Side-chain changes in a nanobody modelled against acyl carrier protein

The target is an acyl carrier protein from Escherichia coli, one of a family of small proteins that hold acyl chains during biosynthesis. The binder is a nanobody (VHH) of 118 residues, and both chains are numbered sequentially, without an antibody numbering scheme.

Target sequence: MVNREIVMDYILSCLQDLVENGVEIKSDSDLVNDLGLESIKVMDLLMMLEDRFDISIPINILLDVKTPAQLMETLLPWLENK

Starting nanobody: QVQLQESGGGLVQPGGSLRLSCAASGSISSDNIMGWYRQVPGKERELVATIFPGGTTRFADSARGRFTISRGNAKNTVYLQMNNLKPEDTAVYYCWSQRGFYVDTETWGQGTQVTVSS

In silico complex, binder last:
């Protein structure tokens, strides 16, 4: 059983490394519009998550993801099916 | 079989500082996530600070800018430095650890009381 709170906290910690200093990062922040992530940084985020969670994330499941909360909810089945 | 023991709690005036320590007995691997929760009576525990295996840290909004979390060199001790303490920081503080992201590996300390009162 996955600890959802710590999974979210990790996703937010990855974003701290990718987002400009001083930008507030919340679970409902828009990855592009609020946090300013370009496609290259989105790919960096995915690589960090795949490496840490030891999973392969199909890009097509992320097409509608706009926030860290949505990202976590989309990833949970993959984490729980390991 | 990690066992956690907190120390450093106590009574402090508003604006003061405390440093909480958490000593782990047994083996702590580089994959352990560690952190601190706090609980006010009648409320749920809330995550205060996390330190991840790579050294990245996270803080609750209420703690950001005032608290710092770190690991000792041997990685068997975690510290929570609390500055500019406020009465709303009054709570029992629990050290916590888990291996990876799965709840079945979590370990909790016994808790240490922090009281901020004039």

The site runs along the target's first helix, from Glu5 to Asp17, and takes in the N-terminal loop and nearby Arg52, Phe53 and Leu79. At the start, the nanobody's CDR2 lies along the helix while CDR3 meets its N-terminal end. All structures and outcomes here are computed predictions of binding, not measurements. Each round alters the parent sequence, meaning the best design so far, and is compared with it.

1. With lysine in place of Arg58 in CDR2, the modelled interface deteriorates sharply. The arginine forms a salt bridge with the target's Asp9, hydrogen-bonds to Gln16 and lies against Leu12 and Ser13, whereas the lysine variant cannot be placed reliably. Positive charge alone seems insufficient, perhaps because lysine lacks the broad guanidinium group that can serve several partners.

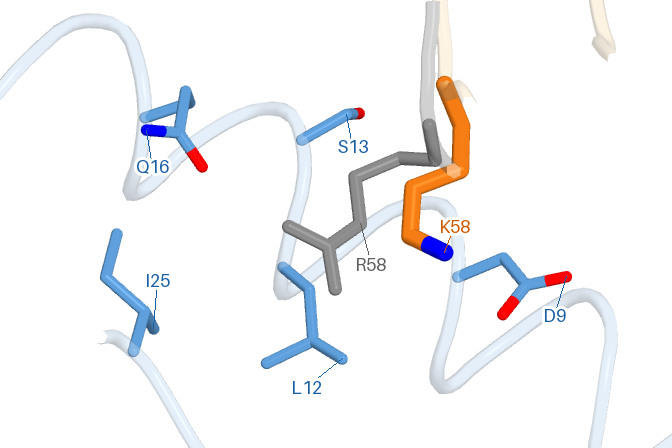
Lysine (new, orange) in place of Arg58 (old, gray), with target residues including Asp9 and Gln16 in blue. These views use one predicted model apiece and draw its polar contacts as dashes; the discussion ignores those that don't recur across predictions.

2. Valine in place of Ile33 in CDR1 makes the modelled interface deteriorate. The isoleucine rests on the target's Ile6, and the valine variant has no dependable pose. Shortening the side chain may weaken this hydrophobic contact.

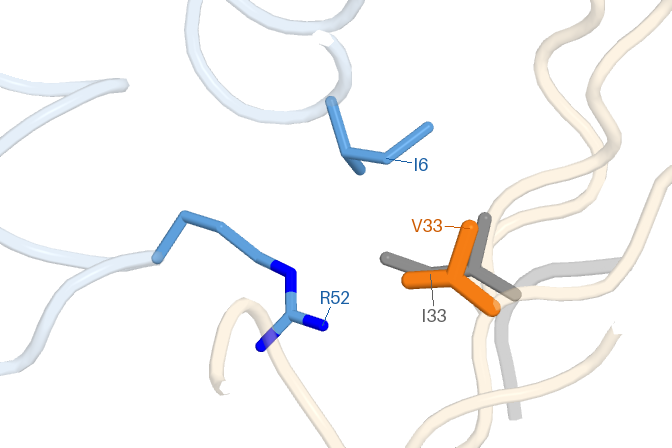
Valine in place of Ile33, near the target's Ile6 and Arg52.

3. Leucine in place of Phe52 in CDR2 brings a large deterioration in the modelled interface. The phenyl ring lies across the target's Asp9, Tyr10 and Ser13, but with leucine the binder's position is uncertain. A branched aliphatic group is probably a poor substitute for a flat ring here.

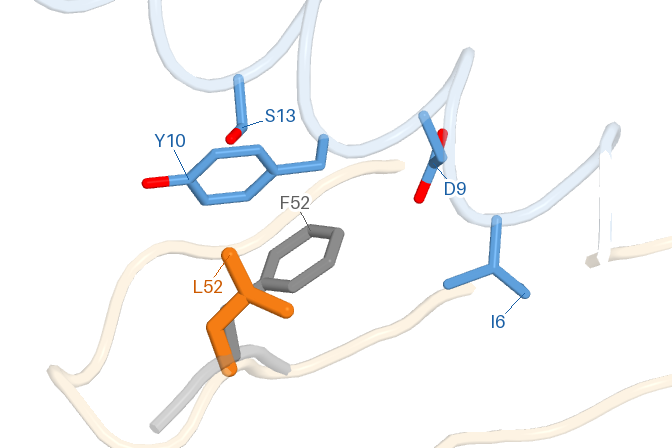
Leucine in place of Phe52, laid onto the parent's pose beside the target's Asp9, Tyr10 and Ser13.

4. With tyrosine in place of Phe52, the modelled interface improves. The ring still lies on the target's Asp9 and Tyr10, and the residue now hydrogen-bonds to Asp9 and to the backbone of Ile6 and Tyr10. These bonds plausibly outweigh the loss of packing on Ser13 and between the binder's Ile33 and the target's Ile6. This variant becomes the parent sequence.

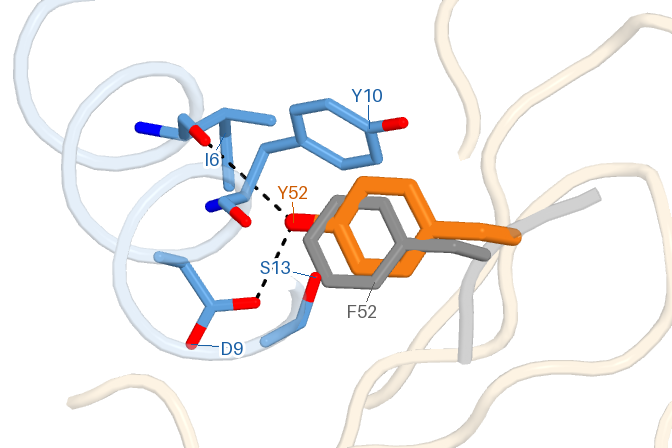
Tyrosine in place of Phe52, with the target's Ile6, Asp9, Tyr10 and Ser13.

5. When the binder carries tyrosine in place of Arg58, the modelled interface deteriorates greatly. No reliable pose emerges. Tyrosine can donate a hydrogen bond, but it cannot reproduce the salt bridge to the target's Asp9, a likely part of the cost.

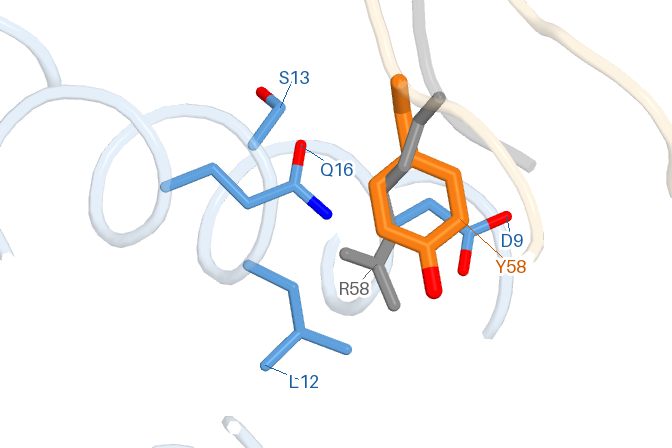
Tyrosine in place of Arg58, facing the target's Asp9, Leu12, Ser13 and Gln16.

6. Asparagine in place of Thr50 in CDR2 causes the modelled interface to deteriorate severely. Threonine hydrogen-bonds to the target's Asp9, while the variant finds no settled position. The longer amide may fit badly where the binder's Tyr52 and Arg58 already converge on that carboxylate.

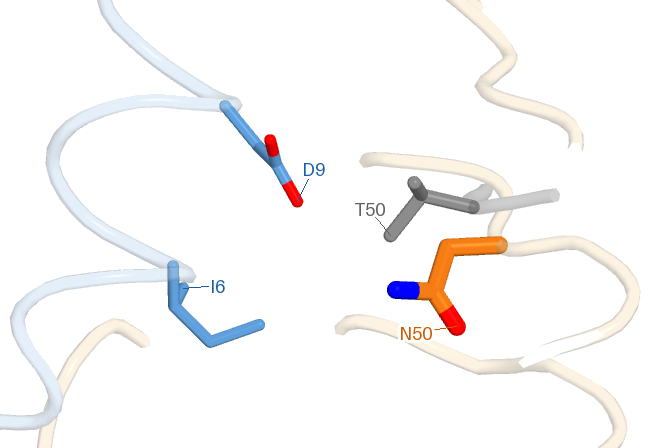
Asparagine in place of Thr50, near the target's Ile6 and Asp9.

7. With arginine in place of Phe101 in CDR3, the modelled interface deteriorates markedly. Phenylalanine sits among the target's Ile6, Val7, Tyr10, Arg52 and Phe53, with its backbone hydrogen-bonded to that of Asn3. The variant adopts a different pose, in which arginine forms a salt bridge with the target's Glu50 and bonds to the backbone of Ile57. The original, largely hydrophobic pocket presumably disfavors a charge.

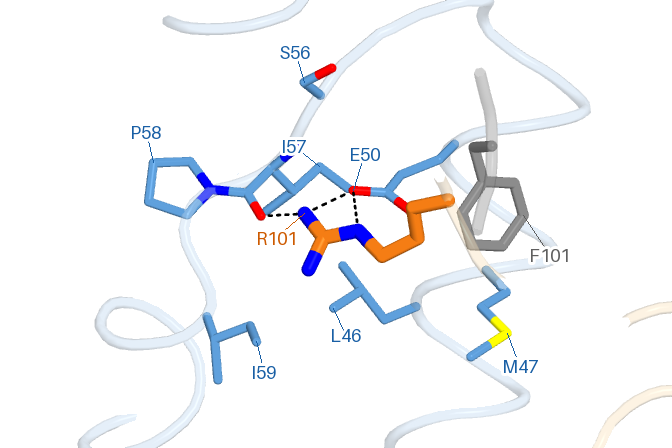
Arginine in place of Phe101, with the old binder laid onto the new pose near the target's Glu50 and Ile57.

8. Tryptophan in place of Arg58 leads to a steep deterioration of the modelled interface. The complex is too uncertain for new contacts to be assigned. The bulky, neutral indole seems unable to replace arginine's bonds to the target's Asp9 and Gln16.

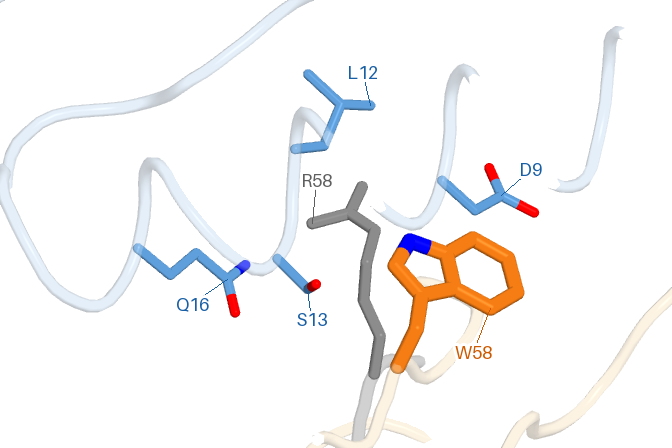
Tryptophan in place of Arg58, beside the target's Asp9, Leu12, Ser13 and Gln16.

9. With valine in place of Phe101, the modelled interface is essentially unchanged. Valine keeps the backbone bond to the target's Asn3 and the packing on Ile6, Val7 and Phe53, and exchanges Tyr10 and Arg52 for Val2 and Leu79. Elsewhere, the binder's Thr56 gains a bond to the target's Asp17, while its Tyr52 loses the bond to Ile6. The pocket evidently does not require a ring, though the parent sequence retains Phe101.

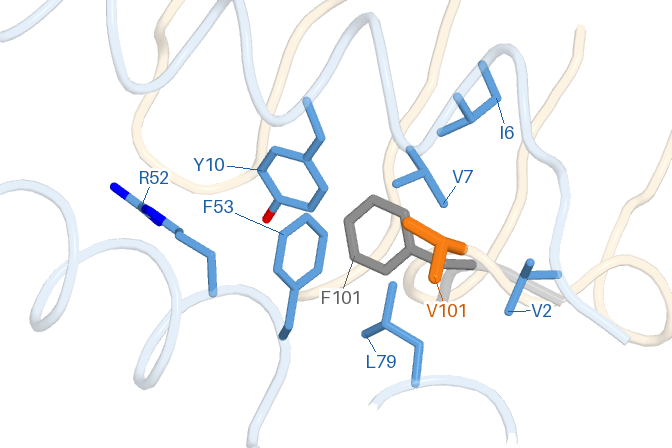
Valine in place of Phe101, among target residues including Val2, Ile6, Val7, Phe53 and Leu79.

10. For leucine in place of Arg58, the modelled interface deteriorates heavily. The variant lacks a credible pose. Leucine might suit the target's Leu12, but it offers no polar partner to Asp9 or Gln16.

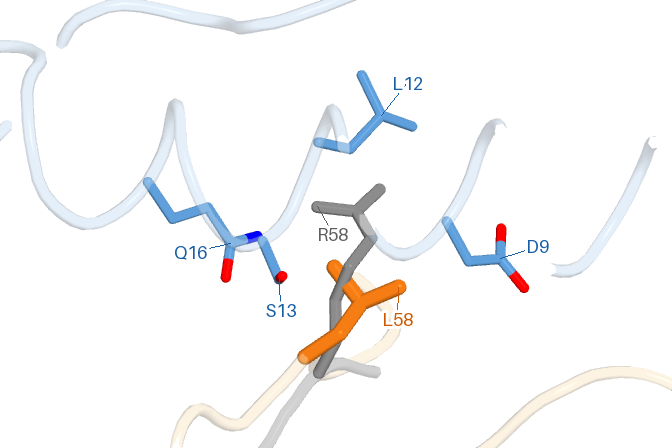
Leucine in place of Arg58, with the target's Asp9, Leu12, Ser13 and Gln16.

11. Given leucine in place of Phe101, the modelled interface deteriorates. Leucine preserves the backbone bond to the target's Asn3 and touches Ile6, Val7, Phe53 and Leu79, but not Tyr10 or Arg52. Valine gives up those same contacts without penalty, so their loss does not explain the result. Shape may matter, since valine also reaches the target's Val2.

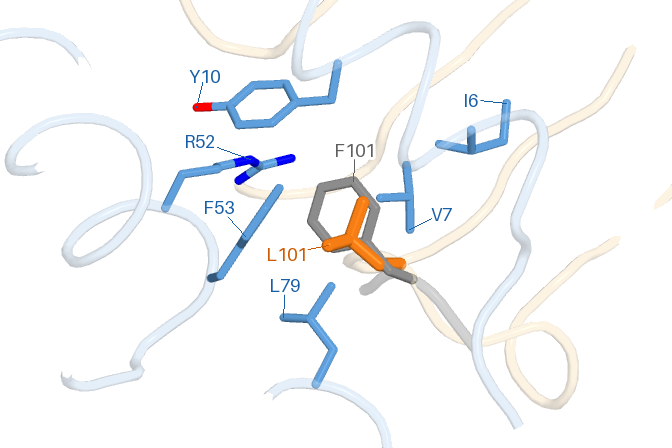
Leucine in place of Phe101, among target residues including Ile6, Val7, Phe53 and Leu79.

12. Leucine in place of Ile33 produces a pronounced deterioration in the modelled interface. In the parent, isoleucine only grazes the target's Ile6 and Arg52, yet the variant cannot be positioned with confidence. Such slight contacts do not explain the effect; the exact shape of isoleucine may help to support the binder's own loops.

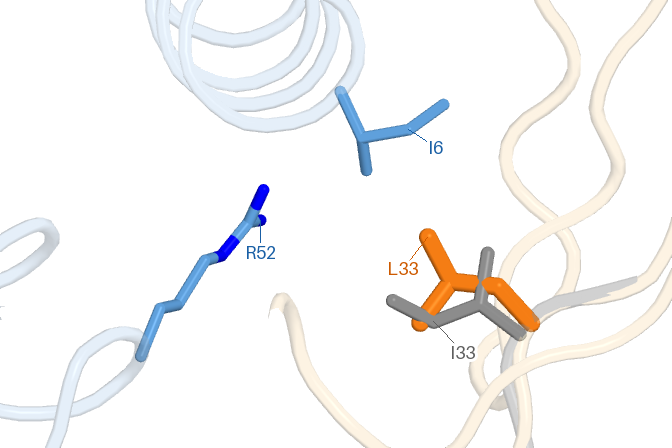
Leucine in place of Ile33, near the target's Ile6 and Arg52.

13. With aspartate in place of Tyr102 in CDR3, the modelled interface deteriorates drastically. Tyrosine lies against the target's Val2 and hydrogen-bonds to the backbone of Leu79, whereas the variant has no well-defined pose. A short carboxylate probably supplies neither the nonpolar surface nor the reach required.

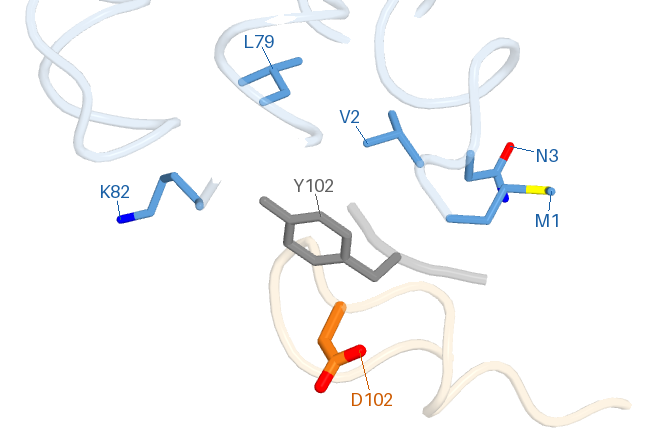
Aspartate in place of Tyr102, laid onto the parent's pose near the target's Val2, Leu79 and Lys82.

14. Proline in place of Phe101 makes the modelled interface deteriorate by a wide margin. No trustworthy pose remains. Proline has no backbone NH and constrains the loop, so it may disrupt the pairing with the target's Asn3 that phenylalanine, valine and leucine all maintain.

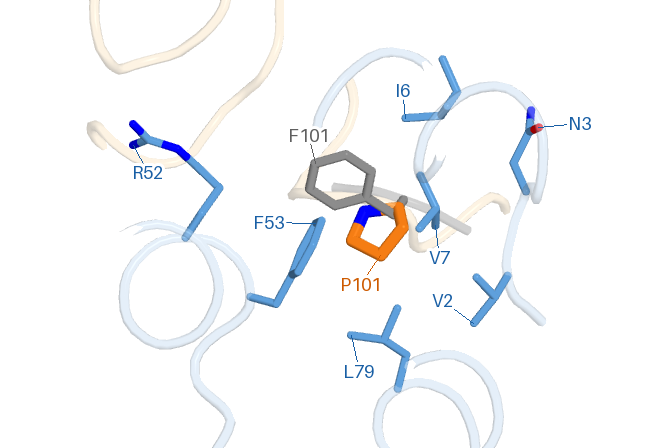
Proline in place of Phe101, with target residues including Asn3, Ile6, Val7 and Phe53.

15. With serine in place of Gln98 in CDR3, the modelled interface improves. Glutamine touches and hydrogen-bonds to the target's Asn3, while serine makes no lasting contact. Elsewhere, the backbone of the binder's Asp31 gains a bond to the target's Arg52, Leu47 meets the target's Ile6, and Tyr52 meets its Ser13. The binder's Tyr52 loses its bond to Ile6, and Pro53 leaves the target's Arg52. The benefit seems indirect, perhaps because a smaller side chain lets the binder settle differently. Ser98 joins Tyr52 in the parent sequence.

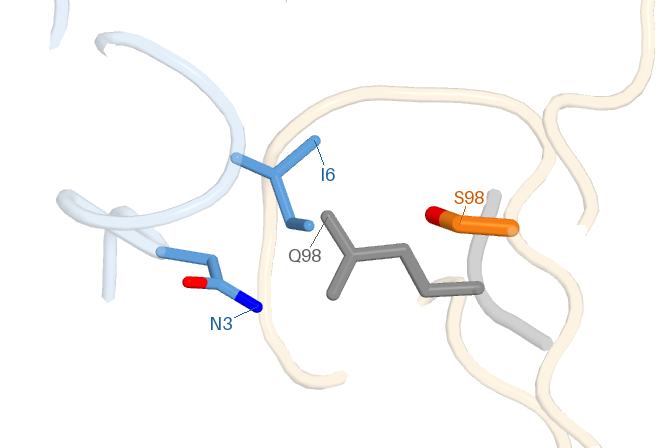
Serine in place of Gln98, near the target's Asn3 and Ile6.

16. Asparagine in place of the binder's Tyr52 results in a major deterioration of the modelled interface. Tyrosine covers the target's Asp9, Tyr10 and Ser13 and bonds to Asp9 and the Tyr10 backbone, but the variant's placement is unresolved. Together with the leucine result, this suggests that a ring is needed and that polarity cannot replace it.

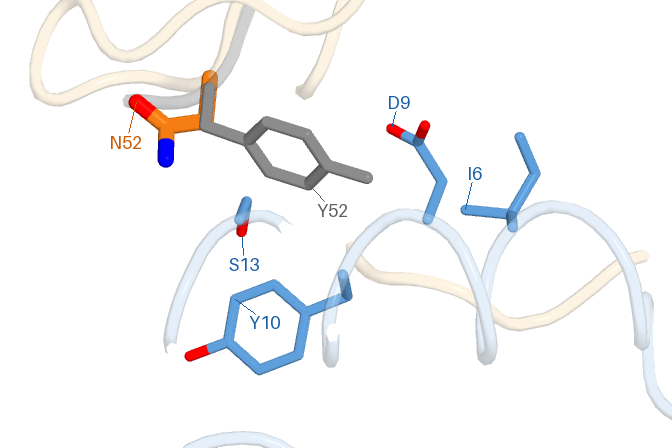
Asparagine in place of Tyr52, laid onto the parent's pose beside the target's Asp9, Tyr10 and Ser13.

17. With histidine in place of the binder's Tyr52, the modelled interface improves. The imidazole keeps the hydrogen bond to the target's Asp9 and the packing on Asp9, Tyr10 and Ser13, but loses the bond to the Tyr10 backbone. The contacts do not explain the gain, although a smaller polar ring may fit more comfortably. The change is kept.

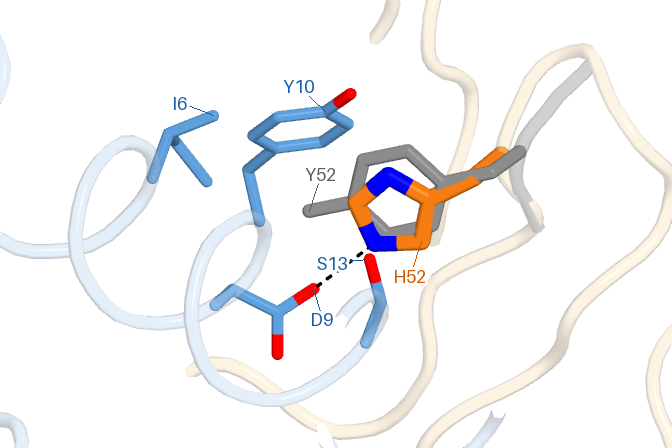
Histidine in place of Tyr52, with the target's Ile6, Asp9, Tyr10 and Ser13.

The best design overall carries histidine in place of the original Phe52 and serine in place of Gln98. Its modelled interface is greatly improved over the start, though the predicted complex is only moderately confident.

Final nanobody: QVQLQESGGGLVQPGGSLRLSCAASGSISSDNIMGWYRQVPGKERELVATIHPGGTTRFADSARGRFTISRGNAKNTVYLQMNNLKPEDTAVYYCWSSRGFYVDTETWGQGTQVTVSS

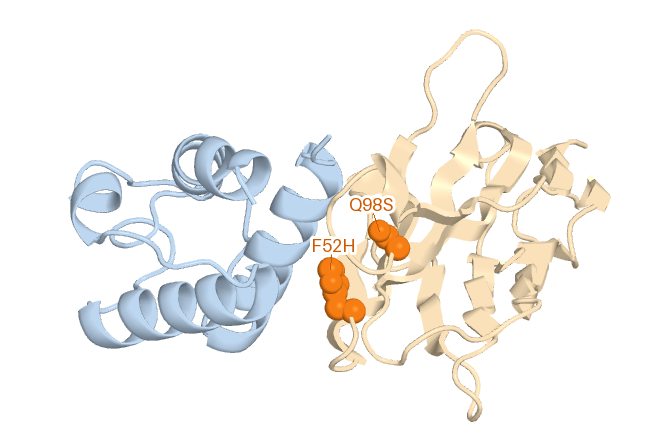
The whole final complex, with the target pale blue, the binder pale orange, and His52 and Ser98 as orange spheres.

The predictions favor a binder that surrounds the target's Asp9 with polar partners from CDR2: threonine at position 50, a ring able to hydrogen-bond at 52, preferably histidine, and arginine at 58, which also reaches the target's Gln16. In CDR3, they favor phenylalanine or valine at 101, facing the target's Ile6, Val7 and Phe53 with its backbone paired to Asn3, and tyrosine at 102 against the target's Val2 and Leu79. Serine is preferred to glutamine at binder position 98, and isoleucine is best retained at 33. The changes to avoid, on these predictions, are lysine or neutral bulk at 58, non-aromatic residues at 52, asparagine at 50, arginine, proline or, less severely, leucine at 101, and aspartate at 102.